A leucine sat in the middle of the site, on a helix of arsenate reductase, with glutamates strung out along the helix on either side of it. That mix of oily and acidic surface was what our binder, a nanobody, had to cover. The complexes were all modeled, so every contact and every binding outcome here is a prediction, not a measurement.

The target sequence was: MSTDNHWATDACTLPSEQQPLREAEFAELFAASLRSVERVAPTRLRLLLDASARAETVRLTEAESSCCSFFTFTIGEAAPGRIGVDIAVPRAQVPVLDGLARQASALVRP

The starting nanobody was: EVQLVESGGGLVQPGGSLTLSCAASGFTFSIHIMAWYRQAPGKKRELVAGVSRLGITVYMDSVKGRFTISRDNAKNSVYLQMNSLRAEDTAVYYCAAFEKYDLAHAYWGQGTLVTVSS

Here is the predicted structure of the unmutated complex.
């Protein structure tokens, strides 16, 4: 097993040798701005980030959706000073969401 | 014109060390993700290490604990410190730069050869 970044997958159009770099992009966002992580269902993850991260969050999730169409990202206001990101996947991609959730939980700063 | 120029490759004995350097020009270095890839004869090119704009690093498992990637934005340079080298580390090492959120489009250097042999 080469890394803990298994959530990047061949089902996306991003070449496999670039997948760890996408995971580094998410790690950068999470380390800077992630406030909470909640697994609301096997197929759904809910994140709270600082509102100051809205523009970067939109750009990164759009980049990920363009290469990995099985992600559904929904971004909205969650609380004063916070944005919420709801992440949904089909059942077949639950292992991908598991990996993303593990990364987020490792980098959250409550 | 974008340029990525690798240096520091060479012949080294198993257990030895090398530092690879990559000097970048022609783009805004500080906002790019920088990485080292390698390609051994007959094999697919593989990511060795990467470093994000703000210093988040990733490494392939076989090099963790032995290799360290670093960047110096003031010098537009990225480095790979390679310690405890093994024969399987023999490859051409390539510097790569990726625009943030655009990993499909990369700039590549010409490569520097590292040979680990007795």
């Amino acid at each position: 097993m080469s890394t803990d970044n298994h959530w990047a997958t061949d089902a996306c159009t991003l070449p496999s040798e670039q997948q760890p770099l996408r995971e580094a992009e998410f790690a950068e966002l999470f380390a800077a701005s992630l406030r909470s992580v909640e697994r609301v269902a096997p197929t759904r993850l809910r994140l709270l980030l600082d509102a100051s991260a809205r523009a970067e969050t939109v750009r990164l999730t759009e980049a990920e959706s363009s290469c990995c169409s099985f992600f559904t990202f929904t971004i909205g206001e969650a609380a004063p000073g916070r944005i919420g990101v709801d992440i949904a996947v089909p059942r077949a991609q639950v292992p991908v969401l598991d990996g993303l959730a593990r990364q987020a939980s490792a980098l959250v700063r409550p | 014109e974008v340029q990525l120029v690798e240096s520091g490759g060479g012949l080294v004995q198993p257990g030895g060390s090398l530092t690879l350097s990559c000097a970048a020009s022609g783009f805004t270095f500080s906002i790019h993700i920088m990485a080292w890839y390698r390609q051994a004869p007959g094999k697919k090119r593989e990511l060795v290490a990467g470093v994000s704009r703000l210093g988040i690093t990733v490494y392939m498992d076989s090099v963790k604990g032995r290799f360290t990637i670093s960047r110096d934005n003031a010098k537009n340079s990225v480095y790979l410190q390679m310690n405890s080298l093994r024969a399987e580390d023999t490859a051409v090492y390539y510097c790569a730069a990726f625009e943030k959120y655009d990993l499909a489009h990369a700039y590549w250097g010409q490569g520097t050869l590292v040979t680990v042999s007795s």

Numbering ran sequentially along each chain, with no antibody scheme. The central leucine was target L21, covered by binder I33, L47, F98 and L103. The nanobody's CDR2 loop gathered around target E28, its framework met target E17 and P20, and its CDR3 loop reached across target E25 to E56, R59 and L60.

The first design made the substitution S52T in CDR2, and predicted affinity was higher. Serine had hydrogen-bonded to target E28. Threonine kept that bond and also packed against target A24, so its extra methyl group probably added contact without sacrificing the hydroxyl. This became the working design, the one on which new variants were built and against which they were compared.

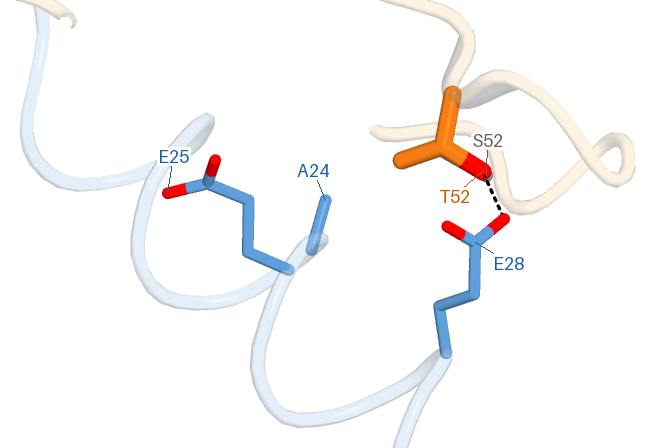
S52T is shown with target A24, E25 and E28, with the old side chain gray, the new one orange and target residues blue. These views use one predicted model apiece and draw its polar contacts as dashes; the text follows the consensus of the predictions, so the two can differ.

Next came F98Y in CDR3, which left predicted binding about the same. Phenylalanine had rested against target Q18 and L21, and tyrosine stayed on L21 while hydrogen-bonding to Q18. Elsewhere, binder K64 gained a salt bridge to target D4, and binder Y37 stopped packing against target E17. These exchanges apparently balanced out, and F98 stayed.

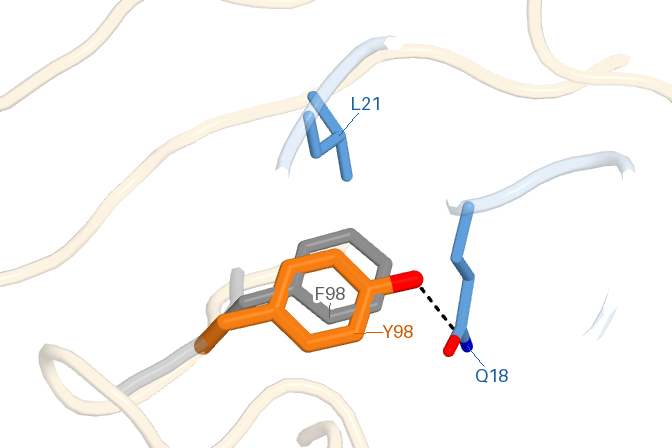
F98Y is shown beside target Q18 and L21.

L54S+Y101R+A104G brought a large predicted loss. Binder Y101 had lain against target E25, R59 and L60, with a backbone hydrogen bond to E25, and arginine kept only the R59 contact. Binder S54 added a hydrogen bond to target E28, position 104 still only grazed target Q18, and binder I56 left target A24. The missing ring was a plausible cause, although the substitutions came together.

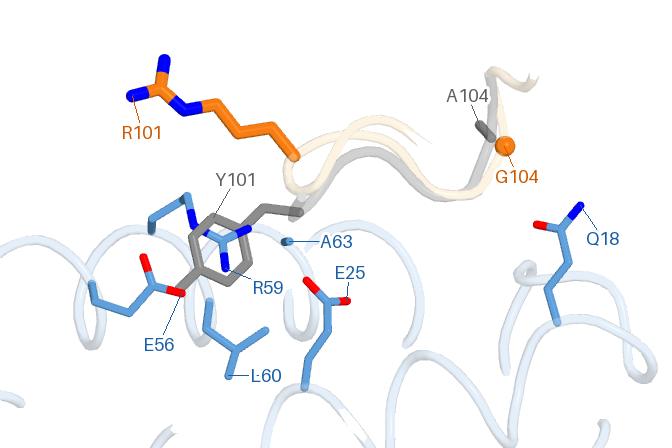
Y101R and A104G appear with target Q18, E25, E56, R59, L60 and A63.

With Y101D alone, predicted binding was weaker. Aspartate preserved the backbone bond to target E25 and the contact with R59, but gave up packing against E25 and L60. It also put a negative charge near E25, so lost surface and repulsion probably both contributed.

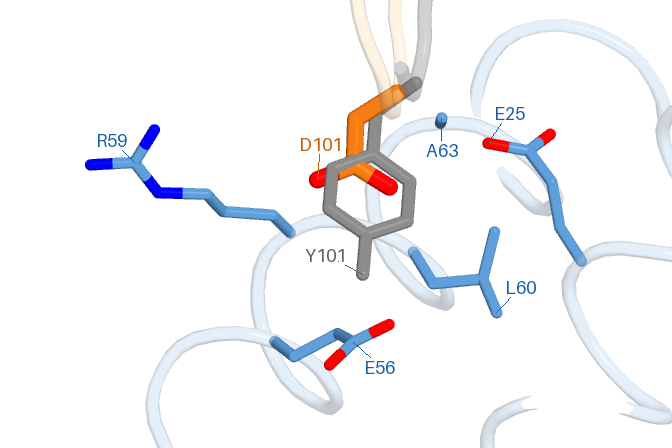
Y101D is shown among target E25, E56, R59, L60 and A63.

The design T52R+G55S+Y101V was expected to be a far weaker binder. It put a long, charged side chain where threonine had met target A24 and E28, replaced a glycine that skimmed E28, and removed the ring at binder position 101. The complex could not be modeled reliably, leaving no new contacts to explain the result.

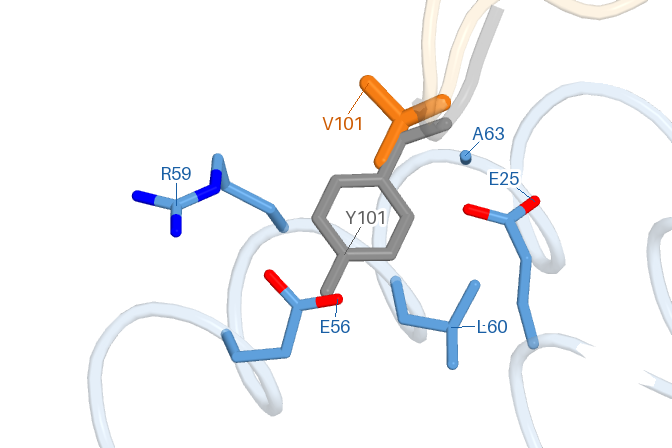
Y101V is drawn with target E25, E56, R59, L60 and A63.

For L54I+G55K+Y101V, predicted affinity was lower. Binder I54 held target E28 as leucine had, and binder K55 found no lasting partner. Valine left target R59 and L60, packing against Q18, L21 and E25 with a backbone bond to R22. Binder R53 lost the salt bridge it made to target E56 in the working design, gaining a backbone bond to target E28, and other packing shifted too. The rearrangement apparently did not repay what was lost.

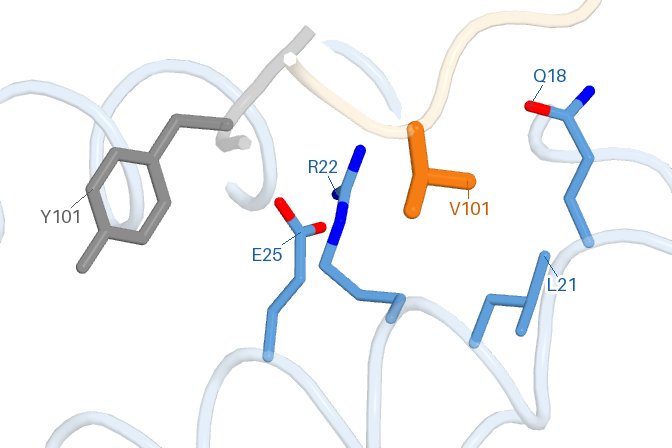
Y101V appears with target Q18, L21, R22 and E25, with the old binder laid onto the new pose.

Y101L by itself was expected to reduce affinity. The nanobody shifted, and leucine settled against target L21, R22 and E25, away from R59 and L60. Binder L103 picked up target P15, but binder K100 lost its salt bridge to target E56, and binder Y37 and F98 lost packing against target E17 and L21, respectively. Being hydrophobic did not seem to be enough at position 101.

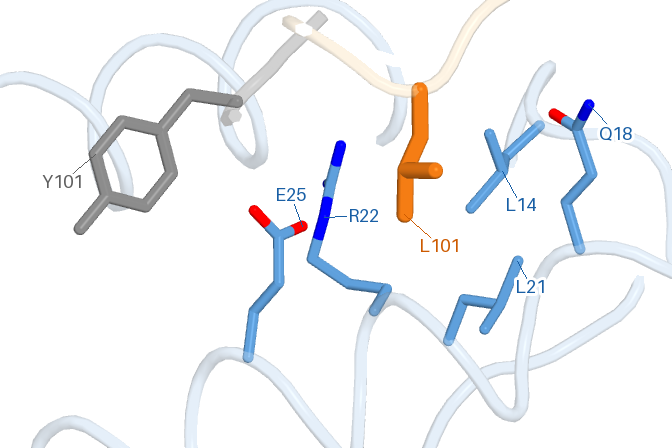
Y101L is shown with target L14, Q18, L21, R22 and E25, with the old binder superimposed on the new pose.

T52L+I56A+F98L made predicted binding much weaker. Binder L52 still touched target A24 and E28 but had no hydroxyl to offer the glutamate. Binder A56 barely reached a surface that isoleucine had covered, target A24, A27 and E28, and binder L98 kept target L21 but lost Q18. Binder L54 also lost its backbone bond to target E28, and binder Y101 its packing against target E25. A new hydrogen bond from binder Y37 to target Q18 apparently could not offset this widespread loosening.

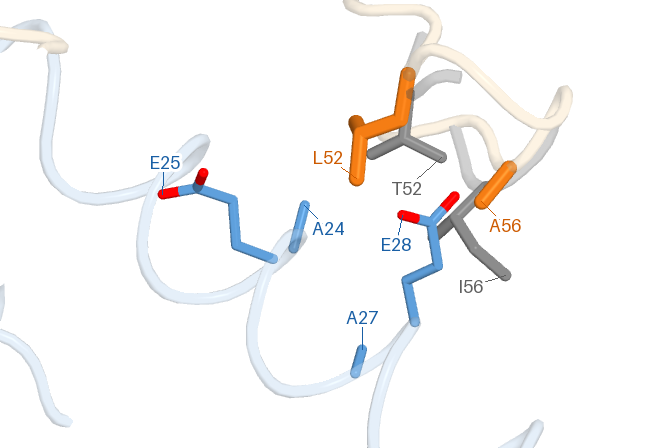
T52L and I56A are drawn beside target A24, E25, A27 and E28.

After L54D+V58A+A104I, predicted affinity was essentially unchanged. Aspartate kept the packing and backbone bond to target E28 despite their like charges, which suggested that position 54 worked largely through its main chain. Binder A58 still met target P20, and binder I104 only brushed target L14 and P15. None of these substitutions was carried forward.

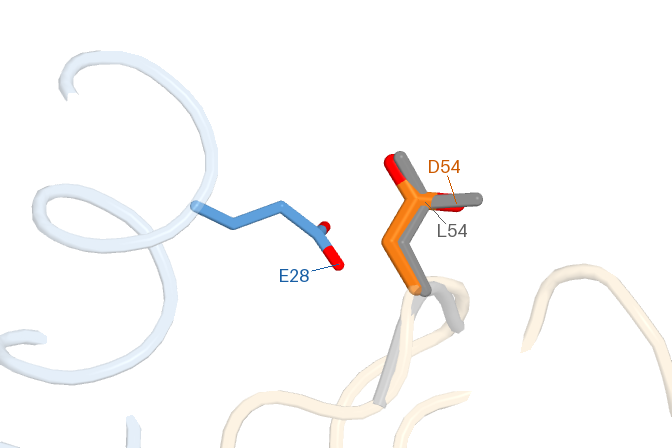
L54D is shown next to target E28.

I33Y+R53Y+F98S was expected to reduce affinity sharply. In the working design, binder I33 had touched target E25, binder R53 had paired with target E56, and binder F98 had covered target Q18 and L21. Bulk, charge and central packing all changed at once, and with no dependable model of the complex, their effects could not be separated.

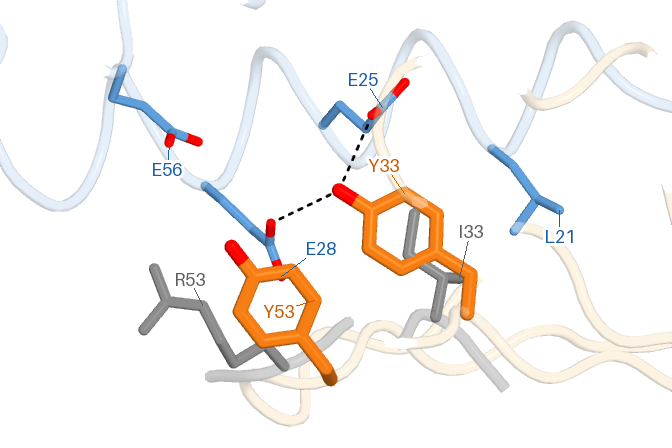
I33Y and R53Y appear with target L21, E25, E28 and E56.

Y101F produced no appreciable change in predicted binding. Phenylalanine kept the backbone bond to target E25 and lay against target E25, E56, R59 and L60. Set beside aspartate and leucine, it suggested that the flat ring mattered and the hydroxyl was dispensable. Even charged residues have carbon stems on which such a ring can rest. The working design kept tyrosine.

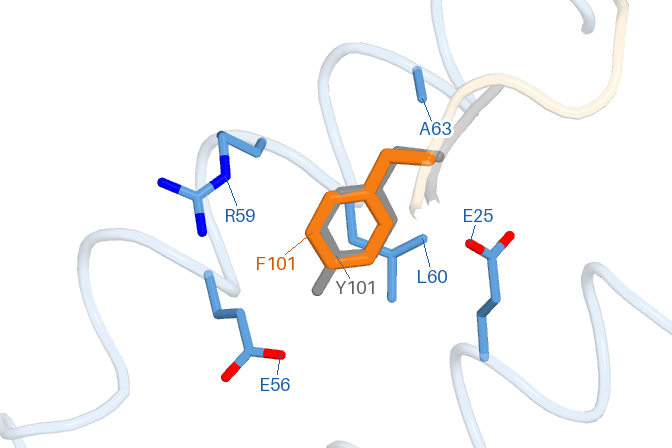
Y101F is shown among target E25, E56, R59, L60 and A63.

With L54P+F98P+Y101R, predicted affinity was far lower. The replaced residues had touched target E28, the Q18 and L21 pair, and the patch around R59, and no trustworthy pose emerged to show what remained. Proline restricts the backbone and lacks an amide hydrogen, so distorted loops were one possibility, and the lost rings another.

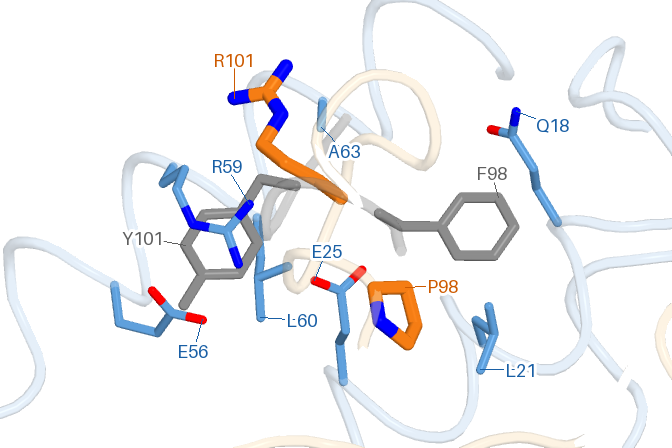
Y101R and F98P are drawn with target Q18, L21, E25, E56, R59, L60 and A63.

The single substitution V58M gave a predicted loss. Valine had touched only target P20, whereas methionine extended to target L21 and A24 as well. Meanwhile, binder I56 lost its own contact with A24. The longer side chain may have displaced a well-seated neighbor, so that touching more of the target did not mean fitting it better.

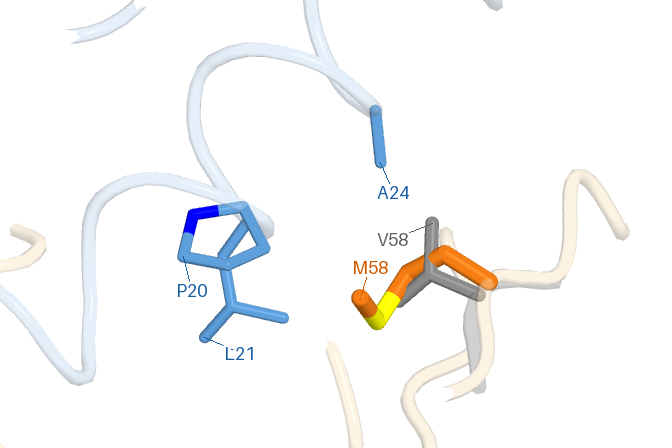
V58M is shown with target P20, L21 and A24.

Predicted binding was far weaker for I33V+R53H+Y101W. This design shortened a side chain that touched target E25, replaced the arginine paired with target E56 by a mostly neutral histidine, and enlarged the ring beside target R59 and L60. Its placement on the target was too uncertain to interpret, so tryptophan could not be blamed alone.

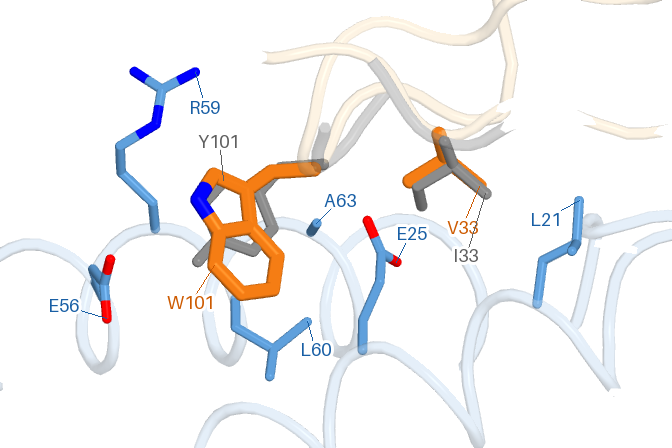
Y101W and I33V appear with target L21, E25, E56, R59, L60 and A63.

F29S+A104F+H105N was expected to enhance affinity. Alanine had scarcely reached target Q18, but binder F104 spread over target T13, L14, P15 and C67, a largely nonpolar patch suited to a ring. Binder positions 29 and 105 made no stable target contact before or after. Elsewhere, binder H32 gained a hydrogen bond to target E28, and binder R53 lost its bridge to target E56. The new packing was a plausible contributor, though it was not tested alone, and all three substitutions entered the working design.

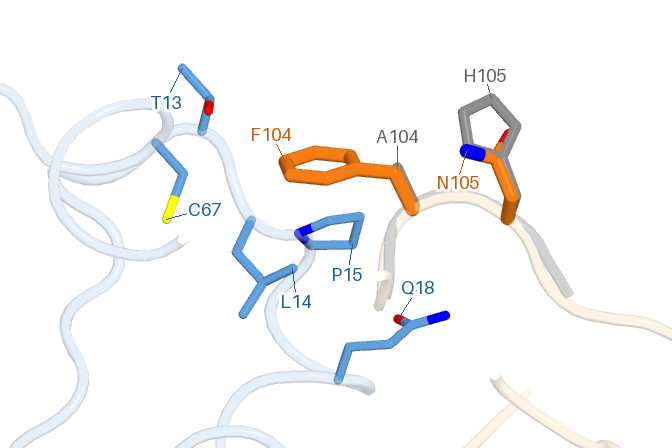
A104F and H105N are shown with target T13, L14, P15, Q18 and C67.

On that background, S29F+K100R+F104E left predicted affinity about level. Glutamate traded the ring's packing for a hydrogen bond to target T13. Binder R100 kept the salt bridge to target E56 but sat near the positive target R59, and binder F29 stayed out of steady contact. Binder R53 regained target E56 as binder H32 let go of target E28. Polar contacts may have compensated for the ring, and the working design stayed as it was.

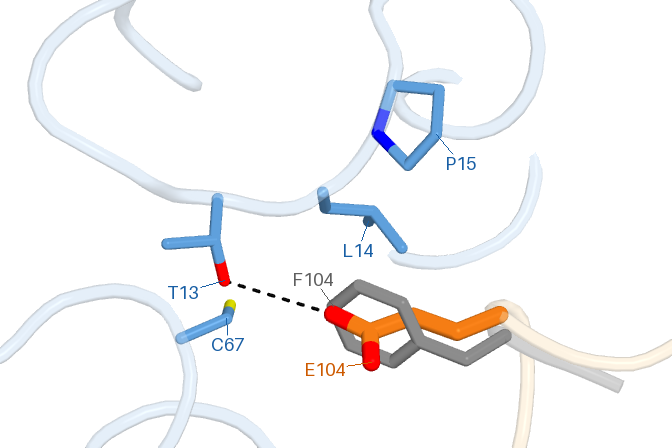
F104E is drawn beside target T13, L14, P15 and C67.

The best design overall therefore carried F29S+S52T+A104F+H105N, and it was expected to be a far stronger binder than the starting nanobody, with moderate confidence in its modeled interface.

Its sequence was: EVQLVESGGGLVQPGGSLTLSCAASGFTSSIHIMAWYRQAPGKKRELVAGVTRLGITVYMDSVKGRFTISRDNAKNSVYLQMNSLRAEDTAVYYCAAFEKYDLFNAYWGQGTLVTVSS

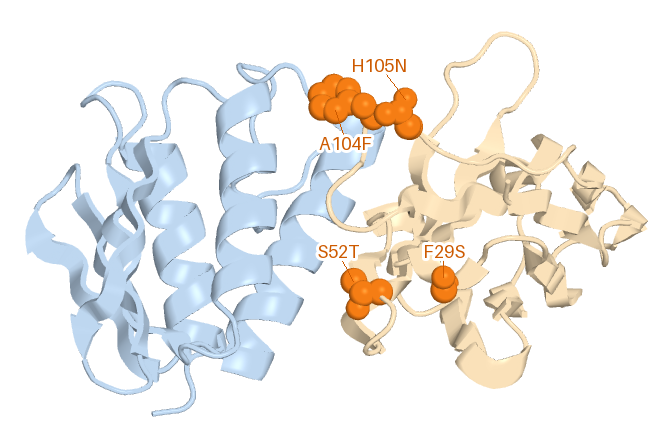
The whole final complex is shown with the target pale blue, the binder pale orange and the side chains that differ from the start as orange spheres.

So what did this target want from a binder? The predictions favored a nonpolar cover over target L21, supplied by binder I33, L47, F98 and L103, with tyrosine also accepted at 98. Around it, binder R45 and K100 offered positive charges to target E17 and E56. At binder position 101, they favored tyrosine or phenylalanine, spanning target E25, R59 and L60.

In CDR2, they favored threonine at 52, which both bonded to target E28 and packed against target A24, alongside isoleucine at 56 and a compact side chain at 58. Binder position 54 appeared more forgiving. Phenylalanine at 104 reached the target loop from T13 to P15, although glutamate did about as well in the company of other substitutions.

The predictions argued against aspartate or leucine at binder position 101 and methionine at 58. They also argued against changing several of the main contact residues together, which repeatedly brought large predicted losses.